The target was a DUF6265 domain-containing protein from Sphingomonadales, possibly represented here by a single domain.

Target sequence: MRIGTVMIVAAAMAAASPAGAQDISQFGWLAGAWATEVDGRWAEEWWTPPRGGILIGAGITGKGATADFFEHMRIMADGAGRITFYGSPKGAPAVAFALVRSGAGEAVFENPAHDYPQRVHYRREKEILVVSVSMIDGSKAESWRYKRR

The site comprised strand residues, including Arg41, Phe69, Glu142 and Trp144, and loop residues such as Tyr116 and Pro117. A 92-residue minibinder lay against it, mainly through its first helix, with additional salt bridges from the second.

Starting design: DDDDDALALFSFVRQVIYMFKFFLANGPDDDDEKALKNLYEEAVEALEKFDAENDDDDDDDDSVFAGGYSAEEYYEALTDLYQALLRKRAAQ

Predicted structure:
């Protein structure tokens, strides 16, 4: 008699793996220098390749020889192991946006408690990086493009 | 290259609109005020230059930025948002 009837326990426990546990290597497509310029007004964003569990980035805007805004960013796991985008405009304390969706050349980060924006969306189309911001319901959306340097 | 210039203009104007929305929600400080004024004036000037270069007749200019809005619609959005920022600063 070889009836082993109750064998469900192992299969259920295998489903507990944290799927987003800090594979920041998936964001290699974001790495590089990204820029746009018209009539002396310029904007730049750049990101390090994923390494050591982190990508570091910065954004800068200006006209001619004068910068007017900058931001520091990073993508890394938070204390709970969730992949998180941190934005620190002009040296302010960082605001955290948790990863809610990613795919080939795409990442969406959200913070429903932030006043604005609540969503930061990166999408790469060949050598174009599209950055979009909005509320979580998609309202107040703005987007802009960079070309890869 | 003309297409690249138009896309760069759209990117600049929409970044300015984003910054105005951001500061309306999160509050500008004194250090931001000059930069926001300069951004407004530069964005308006860029839109006016684009309209002048693409005005083939005196009917409605059908030049459309990426996202499906006319230059006039972007100008109105910029101006409304900038005026709202000025009112918020005056109330502080």
């Amino acid at each position: 008699m070889r009836i082993g009837t109750v064998m469900i326990v192992a299969a259920a426990m295998a489903a507990a793996s944290p799927a987003g546990a800090q594979d920041i290597s998936q964001f290699g497509w974001l790495a590089g220098a990204w820029a746009t310029e018209v009539d002396g007004r310029w904007a730049e964003e750049w990101w390090t390749p994923p390494r050591g569990g982190i990508l570091i980035g910065a954004g800068i805007t200006g006209k001619g020889a004068t910068a007017d805004f900058f931001e520091h960013m990073r993508i890394m796991a938070d204390g709970a192991g969730r992949i998180t985008f941190y934005g620190s405009p002009k040296g302010a304390p960082a605001v955290a946006f948790a990863l809610v969706r990613s795919g080939a050349g795409e990442a969406v980060f959200e913070n429903p408690a932030h006043d604005y924006p609540q969503r930061v969306h990166y999408r790469r189309e060949k050598e174009i990086l599209v950055v979009s911001v909005s509320m979580i319901d998609g309202s107040k959306a703005e987007s802009w493009r960079y070309k890869r340097r | 290259d003309d297409d690249d210039d138009a896309l760069a203009l759209f990117s600049f104007v929409r970044q300015v609109i984003y910054m105005f929305k951001f500061f309306l929600a999160n509050g500008p400080d004194d250090d931001d005020e000059k930069a926001l004024k300069n951004l407004y004036e530069e964005a308006v000037e860029a839109l006016e230059k684009f309209d002048a270069e693409n005005d083939d007749d005196d009917d409605d200019d059908d030049s459309v930025f990426a996202g499906g809005y006319s230059a006039e619609e972007y100008y109105e959005a910029l101006t409304d948002l900038y005026q709202a920022l000025l009112r918020k600063r005056a109330a502080q």

All structures, and all verdicts on whether binding rose, fell or held steady, came from computation rather than measurement. Each variant was built on and compared with the best design so far, termed the working design. All substitutions refer to the binder.

With p.Arg14Gln + p.Glu42Asp, predicted binding was greatly reduced. Arg14, in the first helix, had formed a salt bridge with target Glu142 and hydrogen bonds to Ser143 and the Ala141 backbone; the shorter, neutral glutamine only rested against Ser143. In the second helix, Asp42 paired with target Arg41 and Lys63. The pose shifted, and binder Phe22 left target Tyr116 and Pro117. Loss of the arginine's polar contacts was a plausible cause.

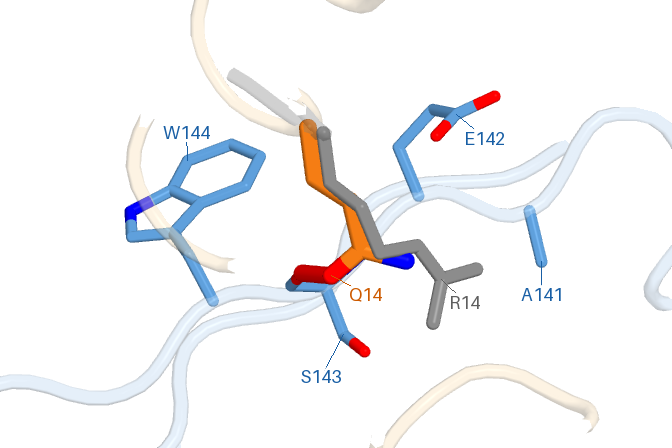
The p.Arg14Gln site near target Ala141, Glu142 and Ser143, with the old side chain gray, the new one orange and target residues blue. Here and below, any dashes link polar atoms that lie close in one sampled model; the discussion ignores those that don't recur across predictions.

The variant p.Phe22Arg + p.Lys49Gln ranked far lower. Phe22, late in the first helix, had lain against target Pro89, Tyr116 and Pro117. Arginine retained Pro89 and reached Phe69 and Glu71 but left the Tyr116 loop. Gln49, in the second helix, could not maintain the lysine's salt bridge to target Asp39. A new ion pair with Glu71 apparently did not offset these losses.

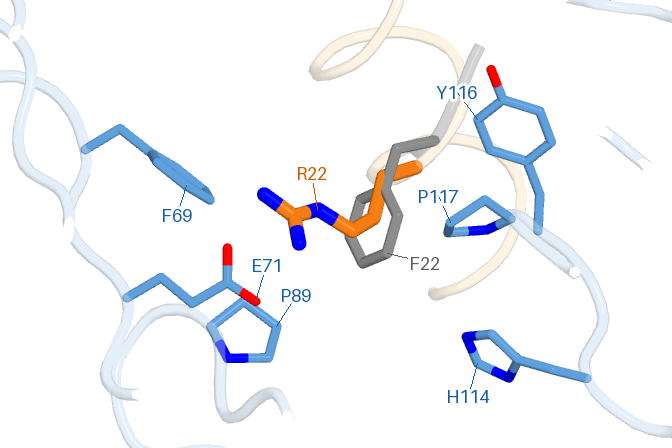
Position 22 in p.Phe22Arg, with target Phe69, Glu71, Pro89, Tyr116 and Pro117.

The pair p.Ala8Gln + p.Asp31Glu was predicted to be strongly deleterious. Early in the first helix, Ala8 had touched target Val38, whereas glutamine hydrogen-bonded to Thr36 and the Glu37 backbone. Either acid at position 31 only grazed target Lys90. Binder Arg14 and Ala25 also lost contacts, suggesting that the larger residue at position 8 disturbed the seating of the helix.

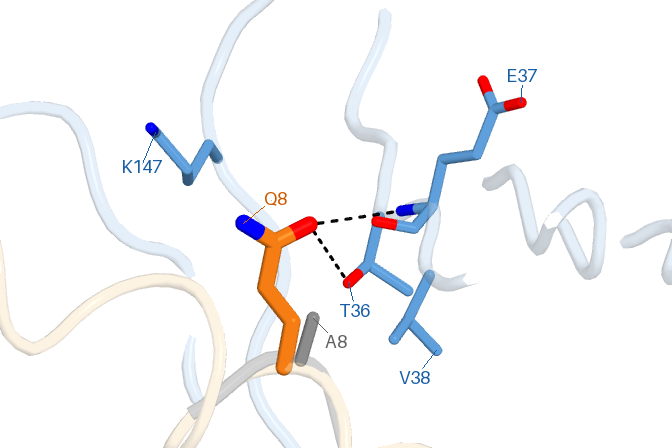
Close-up of p.Ala8Gln beside target Thr36, Glu37 and Val38.

For p.Leu9Ile + p.Asn26Ser, predicted binding was reduced. Ile9 made firmer contact with target Val38 than leucine had. At the far end of the helix, however, Asn26 had hydrogen-bonded to the target Tyr116 backbone, and serine, probably too short, found no stable partner. Binder Arg14 also lost its salt bridge to target Glu142.

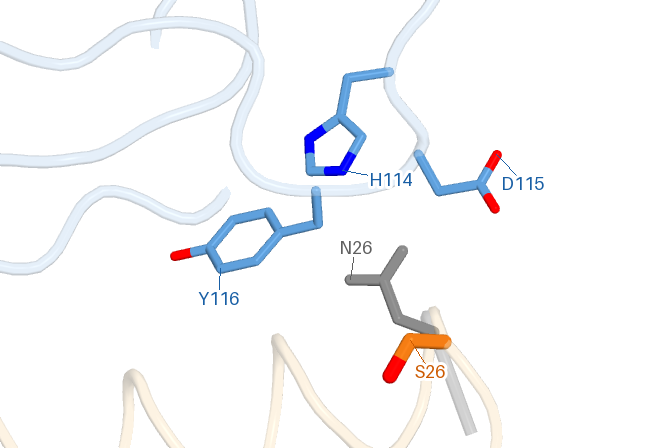
The p.Asn26Ser substitution next to target His114, Asp115 and Tyr116.

The substitutions p.Gln15Met + p.Lys21His greatly reduced predicted binding, and no reliable complex was obtained. Gln15 had rested on target Trp144, while Lys21 had lain along Tyr116 and paired with Glu142. Histidine, shorter and mostly uncharged, would be a poor replacement in that salt bridge, although the two effects were not separated.

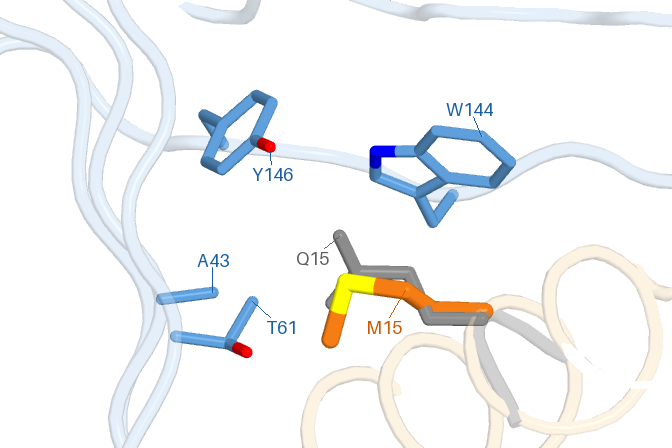
The p.Gln15Met substitution laid onto the earlier pose, with target Ala43, Thr61, Trp144 and Tyr146.

Combining p.Leu9Gln + p.Arg14Lys was predicted to be highly deleterious, leaving the binder's placement uncertain. Leu9 had been marginal to the interface, near target Val38. Lysine preserved the charge at position 14 but lacked the guanidinium group that can donate hydrogen bonds in several directions, so charge alone may have been insufficient there.

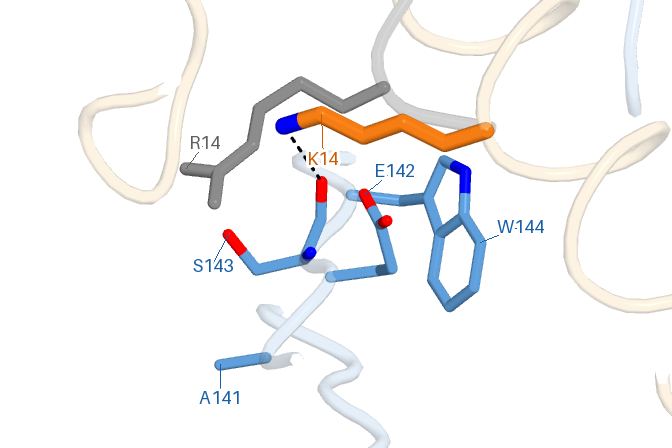
Close-up of p.Arg14Lys with target Ala141, Glu142, Ser143 and Trp144.

The variant p.Gln15Phe + p.Asn26Tyr ranked much lower. Phe15 kept the contact with target Trp144 and added Thr61, but Tyr26 gave up the hydrogen bond to the Tyr116 backbone and merely brushed Ala92. Binder Phe22 also separated from target Pro117. Both replacements of Asn26 had thus removed the same bond, consistent with a role in holding the target loop.

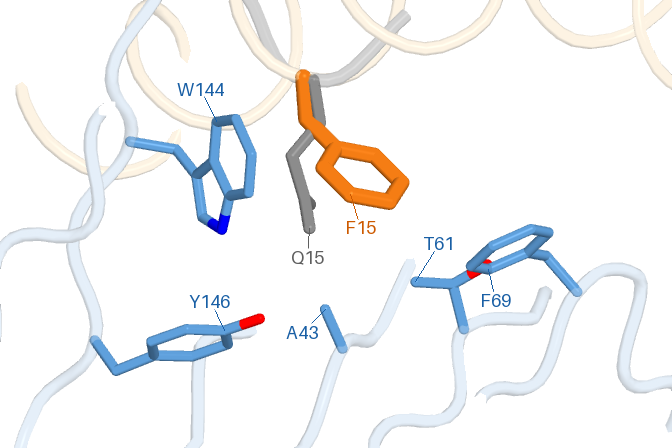
The p.Gln15Phe site among target Ala43, Thr61, Phe69, Trp144 and Tyr146.

With p.Phe12Met + p.Phe22Tyr, predicted binding was improved, and this variant became the working design. Met12 lay against target Arg41, as phenylalanine had. Tyr22 retained target Pro89 but not Tyr116 or Pro117. Binder Leu9 and Leu39 gained contact with target Val38 and Arg41, respectively, while Arg14 moved its backbone hydrogen bond from target Ala141 to Ser143. These mixed changes did not clearly explain the gain.

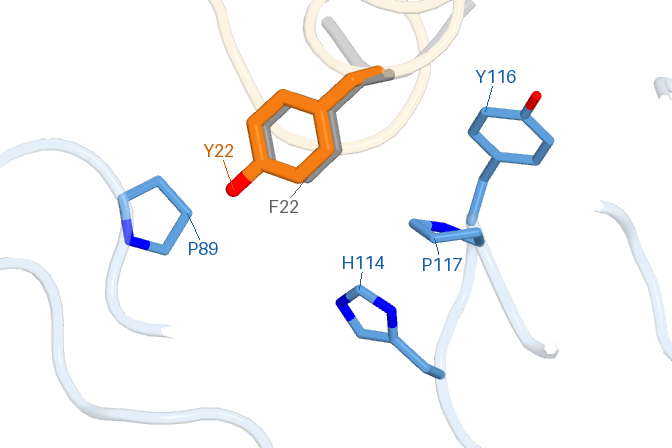
Position 22 in p.Phe22Tyr, with target Pro89, His114, Tyr116 and Pro117.

The pair p.Met12Leu + p.Tyr18Met ranked lower. Leu12 extended its contacts from target Arg41 to Thr36 and Ala43. Tyr18, in the middle of the first helix, had spanned target Tyr116, Pro117, Val133, Glu142 and Trp144; methionine retained the strand residues but lost the loop. A broad aromatic ring probably filled this space better than a flexible chain.

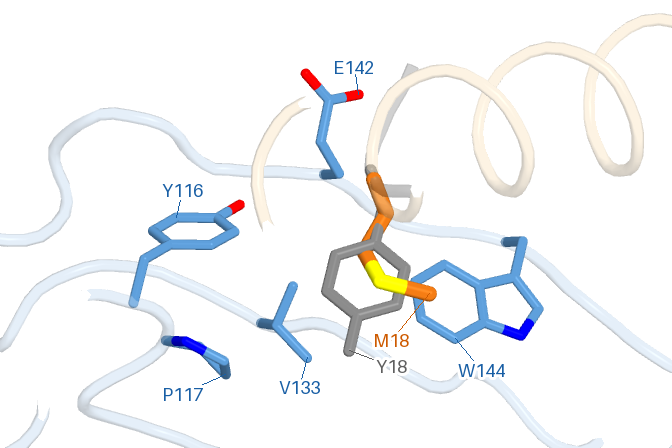
Close-up of p.Tyr18Met with target Tyr116, Pro117, Val133, Glu142 and Trp144.

After p.Leu9Met + p.Glu42Ser, predicted binding was sharply reduced, with no dependable pose. Leu9 had contacted target Val38, and Glu42 had paired with target Arg41 and lain against Lys63. Serine relieved a close approach to the like-charged target Asp68, but it also removed the acid facing these basic residues, which may have mattered more.

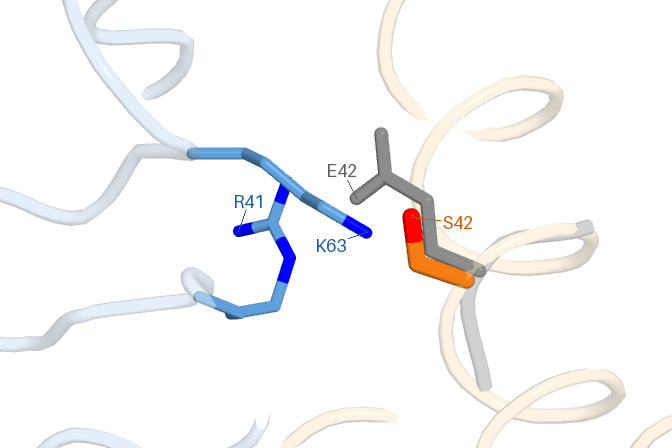
The p.Glu42Ser substitution laid onto the earlier pose, near target Arg41 and Lys63.

The combination p.Ser11Lys + p.Tyr18Phe was predicted to be strongly deleterious and could not be placed with confidence. Ser11 had sat against target Trp144 and Arg145, hydrogen-bonding to the latter's backbone. Lysine would bring bulk and like charge to that spot, while Phe18 lacked the hydroxyl of a tyrosine lying near target Glu142. Either change could have been responsible.

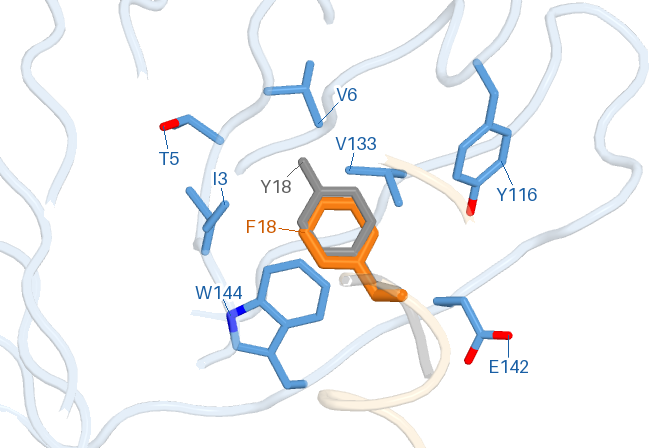
The p.Tyr18Phe site with target Tyr116, Val133, Glu142 and Trp144.

The variant p.Met19Arg + p.Lys21Arg ranked higher and was carried forward as the working design. Arg19 took over methionine's contact with target Phe69, a ring that can favor a neighboring cation. Arg21 preserved the Tyr116 contact and Glu142 salt bridge and also reached target Lys140. Binder Ala25 regained target Asp115, and Glu42 no longer crowded target Asp68. Arginine's reach and flat charged group may have suited both sites, but neither substitution was tested alone.

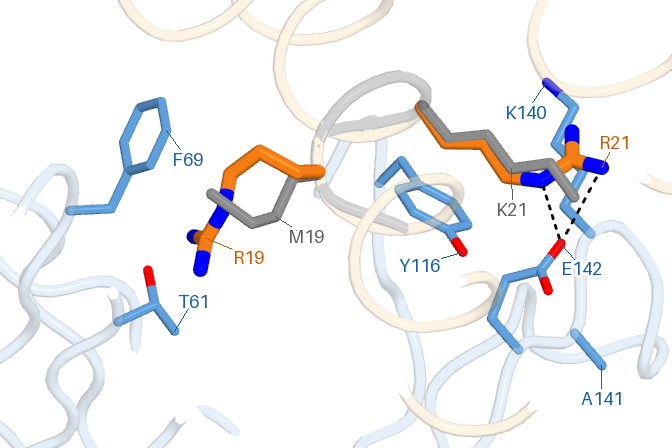
The p.Met19Arg and p.Lys21Arg substitutions with target Phe69, Tyr116, Lys140 and Glu142.

For p.Met12Phe + p.Glu42Asp, predicted binding was essentially unchanged, and the working design was retained. Phe12 still lay on target Arg41, and Asp42 formed salt bridges with both Arg41 and Lys63. Binder Arg19 gained an ion pair with target Asp68, while Asp32 lost one with target Lys90. Tolerance of Asp42 here suggested that p.Arg14Gln had caused the earlier decline, although the backgrounds differed.

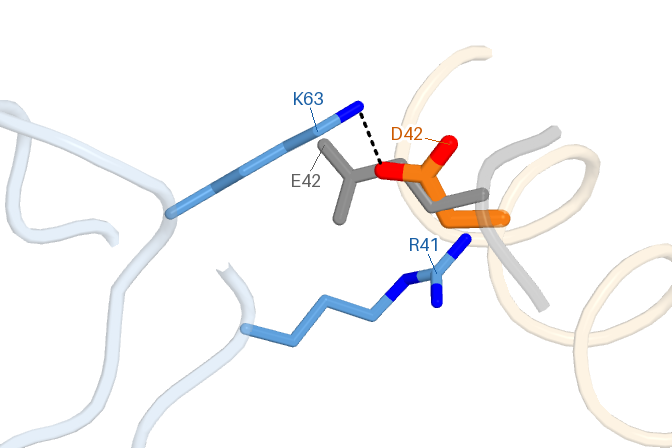
Close-up of p.Glu42Asp beside target Arg41 and Lys63.

The pair p.Asp5Arg + p.Gln15Met was predicted to be about neutral and was not adopted. Asp5 had lacked a stable partner, whereas Arg5 paired with target Asp39. Met15 added target Ala43 and Tyr146 to the Trp144 contact. These gains may have been offset as binder Phe23, Ala35 and Leu36 withdrew from target Phe69. The tolerance of Met15 pointed to His21 as the likelier problem in their earlier combination.

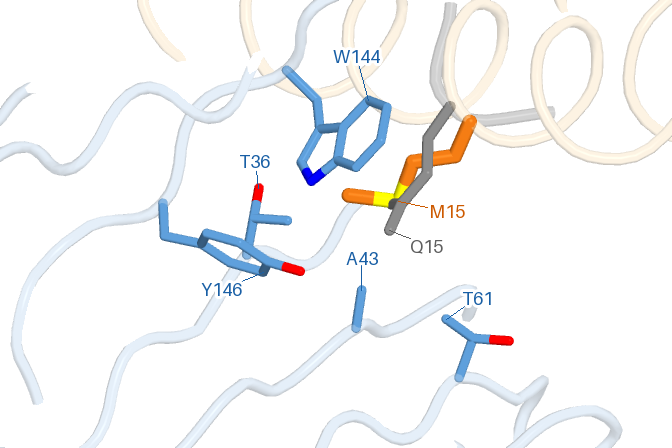
Position 15 in p.Gln15Met, with target Thr36, Ala43, Thr61, Trp144 and Tyr146.

With p.Ser11Thr + p.Glu42Pro, predicted binding was reduced. Thr11 lay against target Trp144 and Arg145 but lost serine's backbone hydrogen bond. Pro42 gave up the salt bridge to target Arg41 and may have distorted the second helix, since binder Leu36 and Leu39 lost contact with target Phe69 and Arg41, respectively.

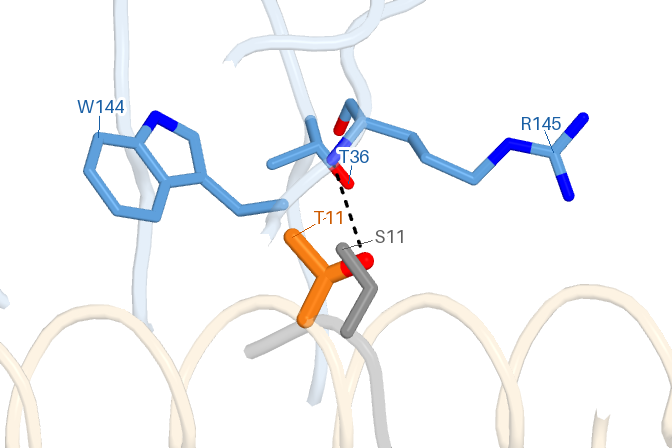
The p.Ser11Thr site next to target Thr36, Trp144 and Arg145.

The variant p.Met12Asp + p.Tyr18Asn ranked far lower and yielded no credible pose. Met12 had covered target Arg41, and Tyr18 had fitted among Tyr116, Val133, Glu142 and Trp144. Short polar side chains would probably leave both surfaces poorly covered.

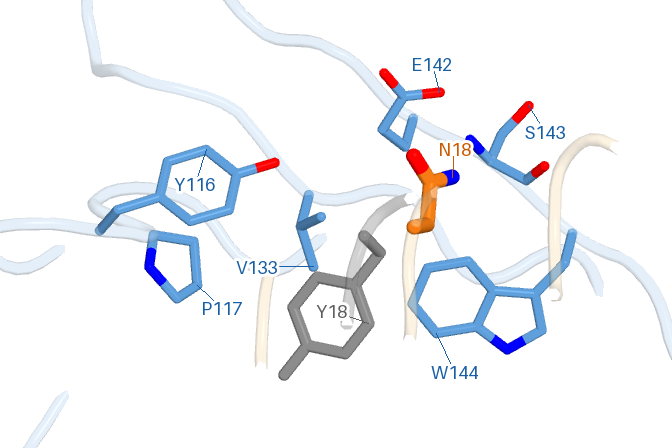
The p.Tyr18Asn substitution laid onto the earlier pose, with target Tyr116, Val133, Glu142 and Trp144.

The substitutions p.Met12Glu + p.Phe23Met were predicted to be highly deleterious, and the complex was again uncertain. An acid might have been expected to pair with target Arg41, but neither variant with one at position 12 held a pose, suggesting a preference for nonpolar contact. Met23 also removed an aromatic partner of target Phe69, so the cause remained ambiguous.

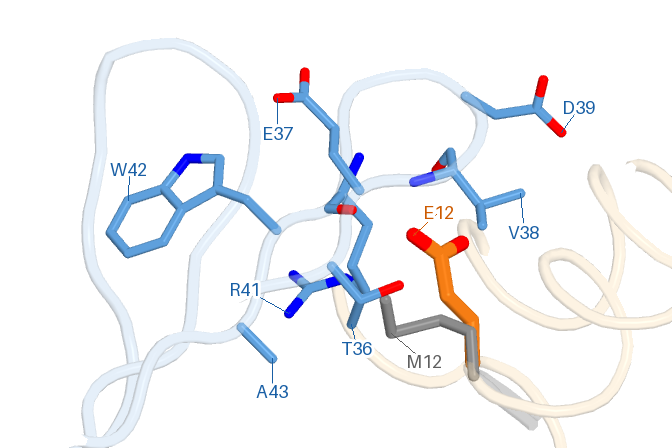
The p.Met12Glu substitution laid onto the earlier pose, near target Thr36, Val38, Asp39 and Arg41.

For p.Arg21Glu + p.Glu42Gly, predicted binding was greatly reduced, with no reliable placement. Glu21 would turn the salt bridge with target Glu142 into a repulsion. Gly42 would remove the acid facing target Arg41 and could loosen the second helix.

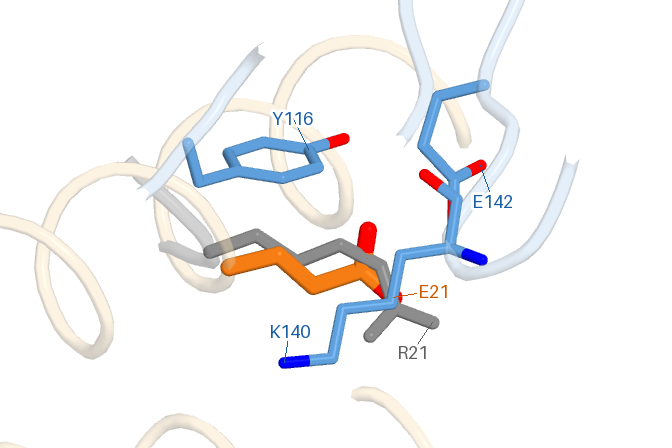
The p.Arg21Glu substitution laid onto the earlier pose, with target Tyr116, Lys140 and Glu142.

The best design overall carried p.Phe12Met + p.Met19Arg + p.Lys21Arg + p.Phe22Tyr. It ranked higher than the starting design, and its interface was predicted with confidence.

Final design: DDDDDALALFSMVRQVIYRFRYFLANGPDDDDEKALKNLYEEAVEALEKFDAENDDDDDDDDSVFAGGYSAEEYYEALTDLYQALLRKRAAQ

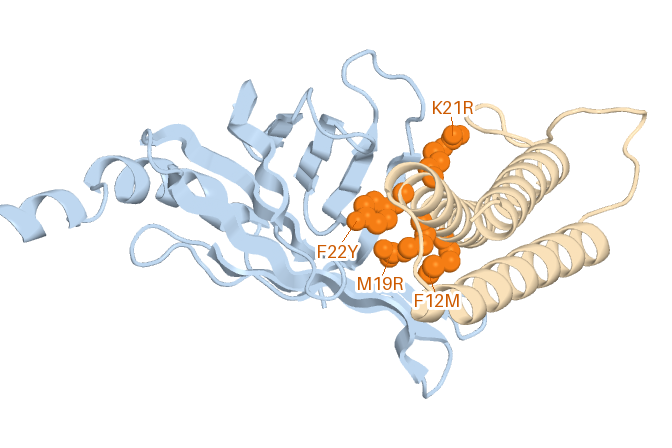
The final complex, with the target pale blue, the binder pale orange and side chains differing from the start as orange spheres.

Because substitutions were made in pairs, preferences at single positions remained inferences. Along the binder's first helix, the predictions favored Ser11 against the target Arg145 backbone, methionine or phenylalanine at position 12 over target Arg41, and Arg14 beside target Ser143. They favored Tyr18 between target Tyr116 and Trp144, an aromatic residue at position 22 on target Pro89, and Asn26 at the Tyr116 backbone. Arginines at positions 19 and 21, facing target Phe69 and Glu142, were favored together, while position 15 accepted glutamine or methionine. Binder Phe23, Ala35, Leu36 and Leu39 gathered around target Phe69, and the second helix fared best with an acid at position 42, facing target Arg41 and Lys63.

The predictions disfavored variants with acids at positions 12 or 21, an uncharged residue at 42, larger residues at 8 or 11, arginine at 22, or replacements of Arg14, Tyr18 or Asn26, even conservative ones. New contacts did not reliably improve predicted binding when established ones were lost.